Researcher: The target is a GNAT family N-acetyltransferase from Streptomyces, and the site takes in one of its strands along with nearby helices and loops.

The target sequence is: MSSERPINPRFDQDVHFDLVEPGPARYQTWTDKPVRYLTVIDKQGGTPLGYVWANDEDDAAAWVPCAAAGGRALAEGGHWHARLQDSKGQGVPPSQALADLFAHPEGNRGRVRPGPLTDAPDSDAVKALAKGD

The starting design, a 68-residue minibinder, is: HITFRLKVYGNDKEEFDKEIKKFNDKLFKSDEGEDVSEVLYDALWDFQQGVKDHGFDIAIQEFEEEDN

Predicted complex (target, then binder):
């Protein structure tokens, strides 16, 4: 039997995947409706690490890392994802989850940038912003 | 060196395996001259968005695996 196709040895130990059955209820991670979002910035220089957006109608909220911020943004998402998961578990609407992030803005490497929430036409717009095309 | 652990929350194993294949294919095609970190981060970003587009949720943890 064929055992394996070639694997680039530079990456064979760097990534571990777990497929986990769904836990407690989660916010939807996509919406075609308008969202409000906040920016998480790096504490050590203020560069964007990512965004958290919300839409109450679809019960939707998610973290989106900035692609240009590399692994720091990807790892930072663990904190913000956990915050959103906890809020959903407590029955908090997405808009209140964002307000709670403003009230307790410190993450691991990042923090919520002060200022008003920003509008976007849908969650794909925030994803495009994070990609930085 | 930095290691990533990805917990993908969902129950559609077939779709999960497709996204894993896309991720692995991207890494396999990488040029040996490219920065390892940049190739990996770009592939991880694409994977995260790809699984979210199919209704999964995802948590990524970064570790330093060096003992020194």
């Amino acid at each position: 039997m064929s055992s394996e196709r070639p694997i680039n040895p530079r990456f064979d130990q760097d990534v571990h995947f777990d497929l986990v059955e769904p836990g407690p209820a989660r916010y939807q991670t996509w919406t075609d409706k308008p969202v409000r979002y906040l920016t998480v910035i790096d504490k050590q220089g203020g560069t964007p690490l990512g965004y958290v957006w919300a839409n109450d109608e679809d019960d939707a909220a998610a973290w989106v890392p900035c692609a240009a911020a590399g692994g720091r943004a990807l790892a930072e998402g663990g904190h913000w994802h956990a915050r959103l998961q906890d809020s959903k578990g407590q029955g908090v609407p997405p808009s209140q989850a964002l307000a709670d992030l403003f009230a307790h803005p410190e993450g691991n490497r990042g923090r919520v940038r002060p200022g008003p929430l920003t509008d976007a036409p849908d969650s794909d717009a925030v994803k495009a912003l994070a990609k930085g095309d | 060196h930095i290691t990533f652990r990805l917990k993908v929350y969902g129950n559609d194993k077939e779709e999960f395996d497709k996204e894993i294949k896309k991720f692995n294919d991207k890494l396999f095609k990488s040029d040996e001259g490219e920065d390892v970190s940049e190739v990996l981060y770009d592939a991880l970003w694409d994977f995260q968005q790809g699984v979210k587009d199919h209704g999964f949720d995802i948590a990524i943890q970064e570790f330093e695996e060096e003992d020194n």

Modeller: The structures and binding outcomes we discuss all come from computed complexes, not measurements. The binder's first strand pairs with the target's strand from Asp14 to Val20, while its two helices and second strand cover the neighbouring surface.

Researcher: Binder Trp45, in the second helix, hydrogen-bonds to the backbone of target Pro65 and rests against Pro65, Ala67, Ala130 and Lys131. True or false: with Trp45 to Leu, predicted binding falls below that of the starting design.

Modeller: True, it is predicted to bind less well, and no reliable pose emerges. Leucine probably covers too little surface, and it lacks the ring's hydrogen-bond donor. The starting design remains the running best.

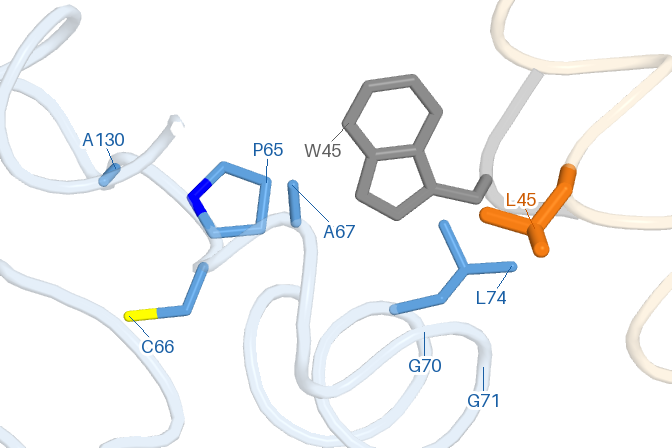
Trp45 to Leu near target Pro65, Ala67 and Ala130, with the old side chain gray, the new one orange and target residues blue. Only one of the repeated predictions is pictured each time, with dashes for its possible hydrogen bonds; the text goes by what most predictions agree on, which may be fewer bonds.

Researcher: Binder Phe4 and Val8 pair with the target strand through their backbones, Phe4 also touches target Gly71, and binder Phe16 meets target Phe17 and Leu19. Is a mutant with Phe4 to Asn, Val8 to Tyr and Phe16 to Met better, worse or the same?

Modeller: Worse in the prediction, so it is dropped. Its placement is uncertain, and no single mutation can be blamed.

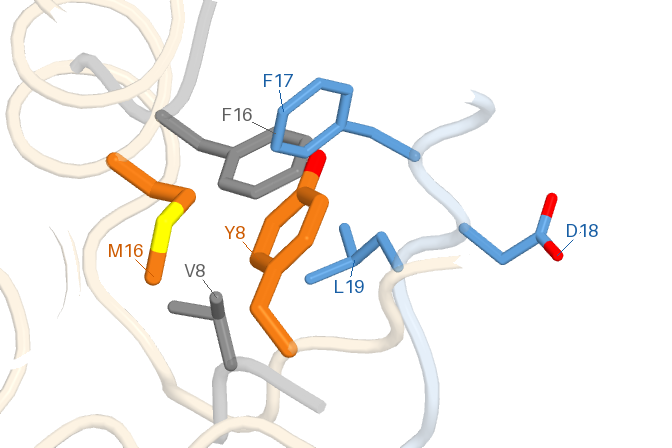
Val8 to Tyr and Phe16 to Met beside target Phe17, Asp18 and Leu19.

Researcher: Binder Glu34, in a loop, just grazes target Arg10. Tighter or looser binding after Glu34 to Asp?

Modeller: Neither, really, as modelled, so Glu34 stays. Aspartate makes no lasting contact, and binder Lys7 leaves target Val20. Neither contact seems to matter much.

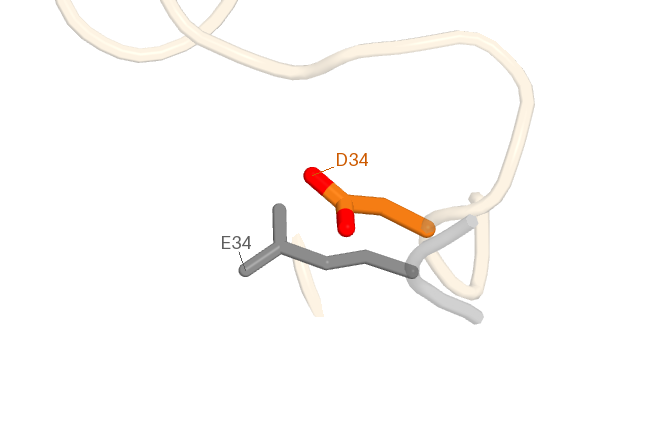
Glu34 to Asp, with no target residue near enough to draw.

Researcher: Binder Asp25, in the first helix, has no consistent target contact. Does Asp25 to Glu reduce affinity?

Modeller: No, predicted affinity seems steady, and Asp25 stays. Glutamate keeps the charge and also finds no stable partner, which may be why. Elsewhere, binder Tyr41 gains contact with target Leu74.

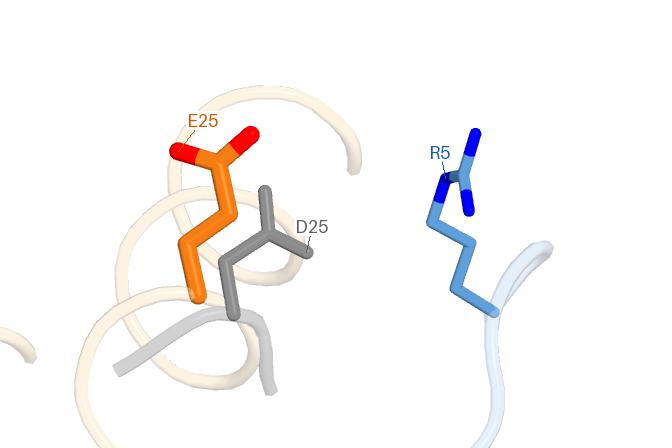
Asp25 to Glu, shown with target Arg5.

Researcher: Binder Phe28, in the same helix, brushes target Asn8. True or false: with Phe28 to Leu, the binder no longer binds as well as the running best.

Modeller: False; it is predicted to bind better and becomes the running best. Leucine only skims target Ile7. Binder Tyr41 gains target Leu74, but that also happens with Asp25 to Glu, so the contacts don't explain the improvement.

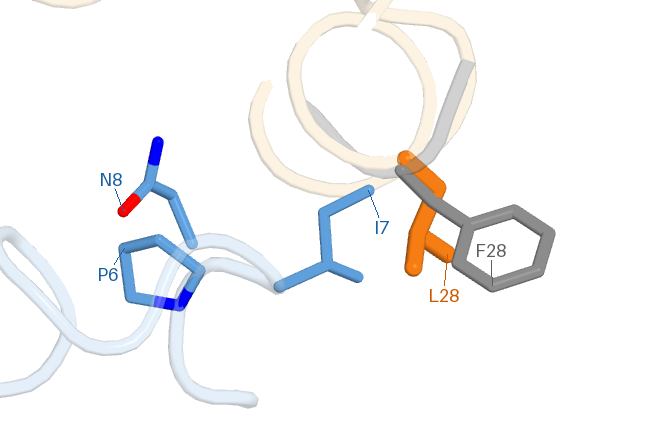
Phe28 to Leu near target Pro6, Ile7 and Asn8.

Researcher: Back at binder Trp45, which lies against target Pro65, Ala67, Ala130 and Lys131, is Trp45 to Asp better, worse or the same as the running best?

Modeller: Far worse, by prediction, with no dependable pose. A short, charged side chain probably suits this largely nonpolar patch poorly, despite the lysine nearby.

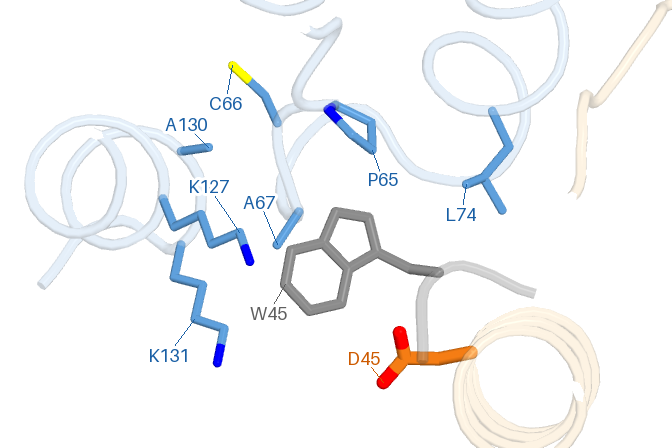
Trp45 to Asp among target Pro65, Ala67, Ala130 and Lys131.

Researcher: Binder Val36 touches target Phe11, and binder Ile60 touches target Leu74. Tighter or looser after Val36 to Ile and Ile60 to Met, together with Trp45 to Val at the target's Pro65 patch?

Modeller: Much looser, as computed, and the binder cannot be placed reliably. Losing tryptophan is a plausible cause given the single mutants there, but the other mutations may contribute.

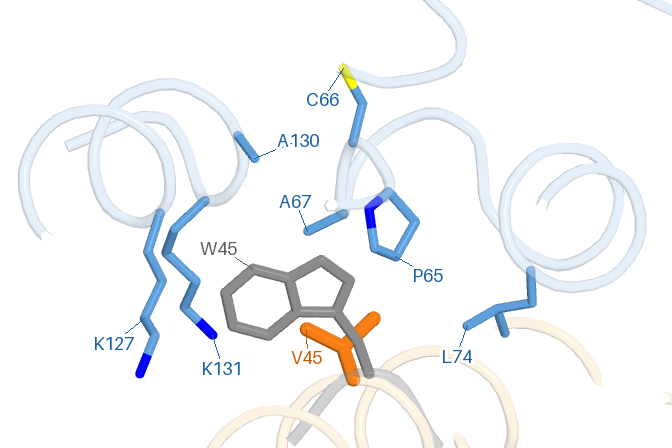
Trp45 to Val, laid onto the earlier design's pose, near target Pro65, Ala67 and Lys131.

Researcher: Binder Tyr41, in the second helix, lies over target Gly70, Gly71 and Leu74. Does Tyr41 to Lys reduce affinity?

Modeller: Yes, predicted affinity drops sharply, leaving no trustworthy pose. Glycines expose a flat stretch of backbone that a ring can cover, and a flexible, charged lysine is probably a poor substitute.

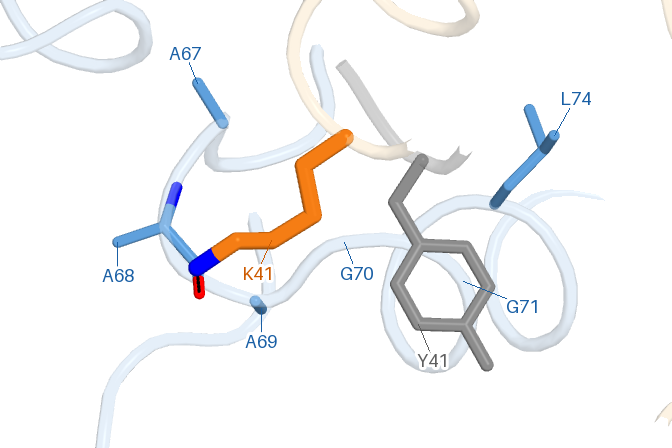
Tyr41 to Lys beside target Gly70, Gly71 and Leu74.

Researcher: Binder Leu44, a helical turn along, also touches target Leu74. True or false: with Leu44 to Tyr, binding falls short of the running best.

Modeller: True, it is expected to bind far less well. The pose is unresolved, but the larger ring and its hydroxyl may not fit a space that suits leucine.

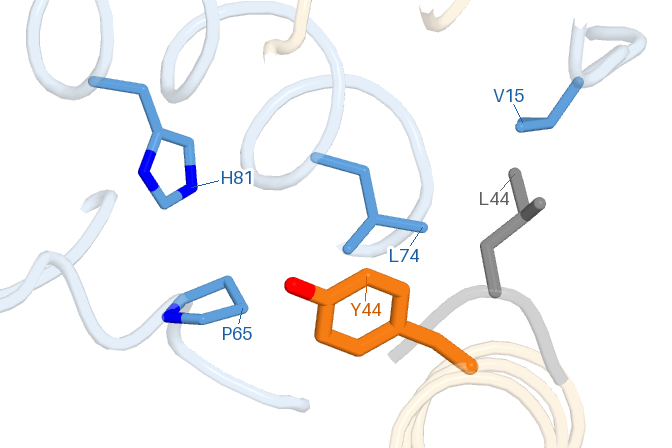
Leu44 to Tyr among target Val15, Pro65, Leu74 and His81.

Researcher: Binder Ser37, early in that helix, makes no persistent target contact. Is Ser37 to Ile better, worse or the same?

Modeller: Worse, as predicted, without a settled pose or contacts to explain why. The running best still carries only Phe28 to Leu.

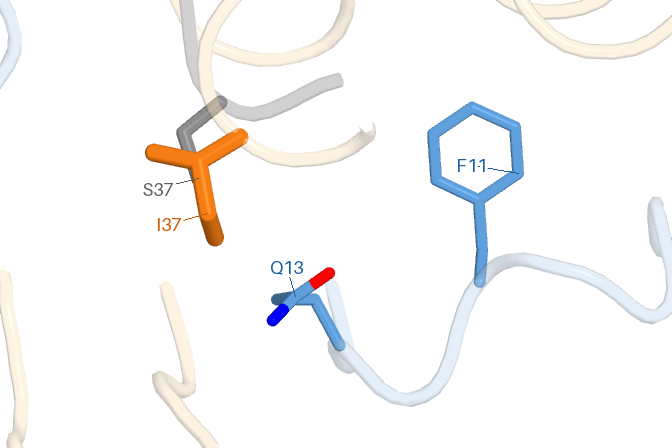
Ser37 to Ile near target Phe11 and Gln13.

Researcher: Binder Val36, Gln49 and Lys52 respectively touch target Phe11, touch Lys127 and hydrogen-bond to the Trp63 backbone. Tighter or looser after Val36 to Pro, Gln49 to Met and Lys52 to Gln?

Modeller: Much tighter in the prediction, making this the running best. Pro36 still meets target Phe11, and Met49 reaches target Val64 as well as Lys127. Gln52 keeps the bond to target Trp63 and adds packing and a backbone hydrogen bond with target Thr29.

Elsewhere, binder Ile2 pairs with target Asp14, binder Leu40 meets target Gln13, and binder Gln48 bonds to the target's Trp63 backbone. Binder Asp42 and Asp46 lose their salt bridges to target Lys131, and binder Lys7 leaves target Val20. Proline may settle the start of the helix while methionine adds nonpolar contact, but no mutation can be credited alone.

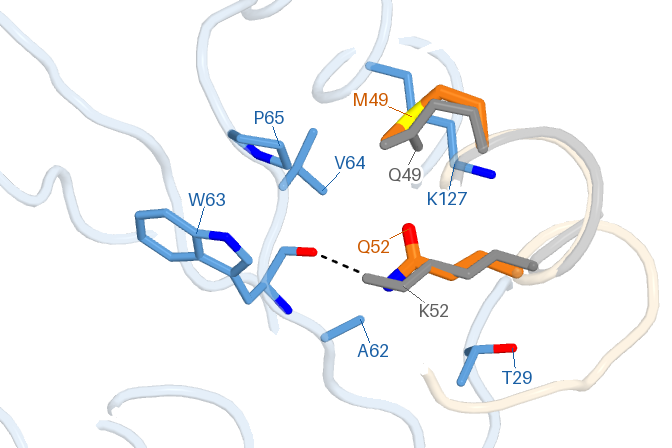
Lys52 to Gln and Gln49 to Met near target Thr29, Trp63, Val64 and Lys127.

Researcher: Binder Val8, in the first strand, makes backbone hydrogen bonds with target Asp18 and Val20. Does Val8 to Ala reduce affinity?

Modeller: Yes, computed affinity falls greatly, although those bonds persist. Binder Lys7 regains target Val20, while binder Leu27 loses a backbone bond to target Asn8. Valine's branched side chain favors a strand, so it may support the shape that pairing requires.

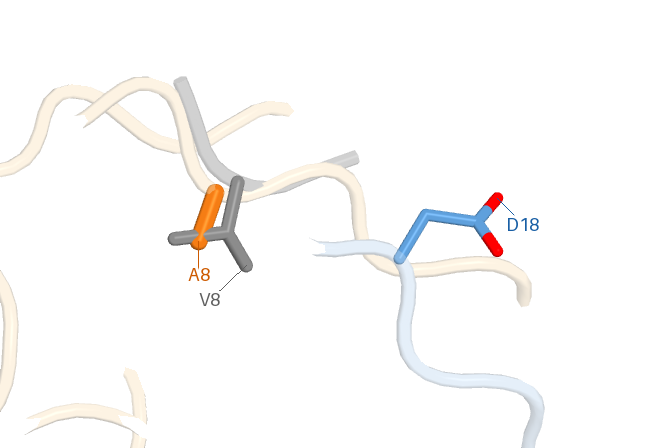
Val8 to Ala beside target Asp18.

Researcher: Binder Leu40 touches target Gln13, binder Gln52 engages target Thr29 and Trp63, and binder Ile58, in the second strand, grazes target His81. True or false: Leu40 to Thr, Gln52 to Tyr and Ile58 to Gln together weaken binding.

Modeller: True, predicted binding is far weaker. Thr40 and Tyr52 keep the old contacts, Tyr52 adds target Ala62, and Gln58 skims target Pro22, Pro24 and Arg26. Among other shifts, binder Ile2 loses its pairing with target Asp14. Making two nonpolar residues polar may disturb the binder's own packing, though the effects aren't separable.

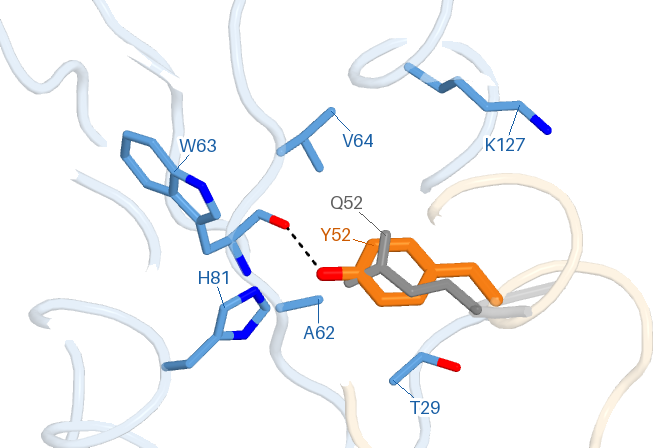
Gln52 to Tyr near target Thr29, Ala62 and Trp63.

Researcher: Binder Tyr41 still covers target Gly70, Gly71 and Leu74. Is Tyr41 to Ser better, worse or the same as the running best?

Modeller: Far worse, as modelled. Serine hardly reaches the glycines and misses Leu74, while binder Gln48 loses its bond to target Trp63. Serine is probably too small and polar to cover this surface.

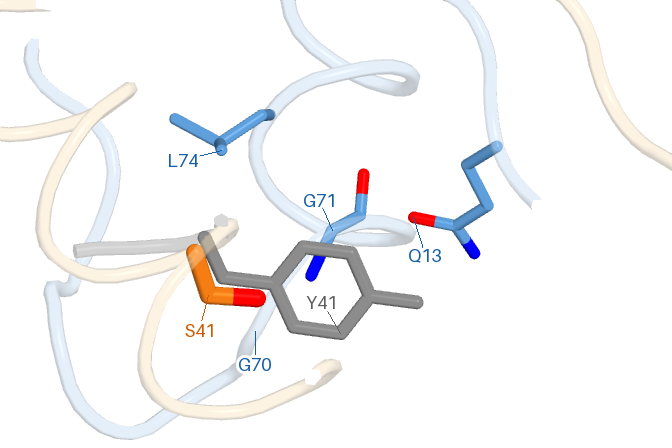
Tyr41 to Ser with target Gly70, Gly71 and Leu74.

Researcher: On that same patch, tighter or looser after Tyr41 to Ile?

Modeller: Neither, really, by prediction, so Tyr41 stays. Isoleucine holds target Gly70 and Leu74, though some contacts elsewhere lapse, including binder Ile2 with target Asp14. Alongside lysine and serine, this suggests that uncharged, hydrophobic bulk matters more than the ring or hydroxyl.

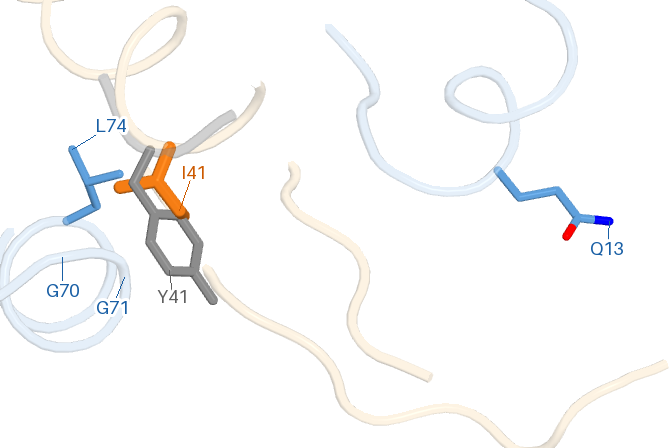
Tyr41 to Ile with target Gly70, Gly71 and Leu74.

Researcher: Binder Phe4 pairs with target Asp14 and His16, and binder Phe16 rests on target Phe17 and Leu19. Binder Asp57 touches target Arg26 and Thr29 and hydrogen-bonds to His81. Do Phe4 to Arg, Phe16 to Tyr and Asp57 to Leu reduce affinity?

Modeller: Yes, predicted affinity decreases steeply. Arg4 keeps the pairing and adds a hydrogen bond to target Gln13, but Tyr16 loses target Phe17. Leu57 touches target Arg26, His81 and Gln85 without the hydrogen bond. The lost aromatic packing or polar bond could matter, but neither is isolated.

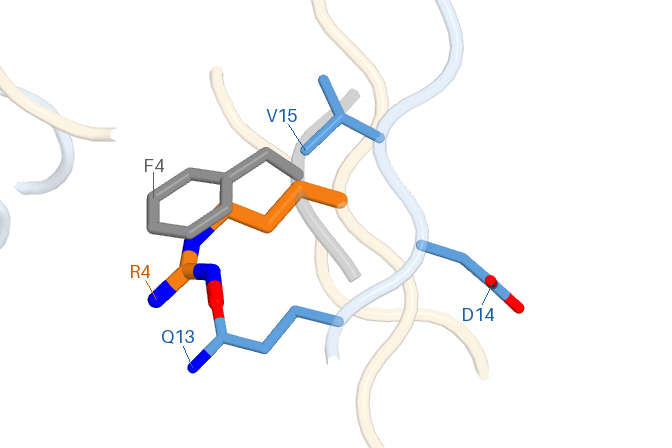
Phe4 to Arg beside target Gln13, Asp14 and Val15.

Researcher: Which design is best overall?

Modeller: The one carrying Phe28 to Leu, Val36 to Pro, Gln49 to Met and Lys52 to Gln. It is predicted to bind far better than the start, with a confidently modelled interface.

Its sequence is: HITFRLKVYGNDKEEFDKEIKKFNDKLLKSDEGEDPSEVLYDALWDFQMGVQDHGFDIAIQEFEEEDN

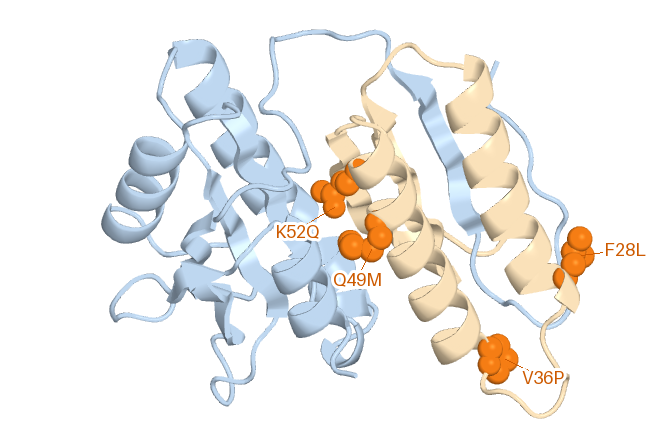
The whole final complex, with the target pale blue, the binder pale orange and side chains that differ from the start as orange spheres.

Researcher: What does this target want from a binder?

Modeller: The predictions favor a strand paired along target Asp14 to Val20, with valine rather than alanine at binder position 8. Beside it, binder Phe16, Ile20 and Phe23 cover target Phe17, though their individual contributions are untested.

The clearest preferences lie on the binder's second helix: hydrophobic bulk such as tyrosine or isoleucine at 41, leucine at 44 against target Leu74, and tryptophan at 45 to cover target Pro65 and bond to its backbone. Binder Pro36, Met49 and Gln52 are favored as a set, and Leu28 helps for reasons that remain unclear.

The predictions disfavor lysine or serine at binder position 41, tyrosine at 44, smaller side chains at 45 and isoleucine at 37. Swapping one acidic residue for the other at 25 or 34 makes little difference.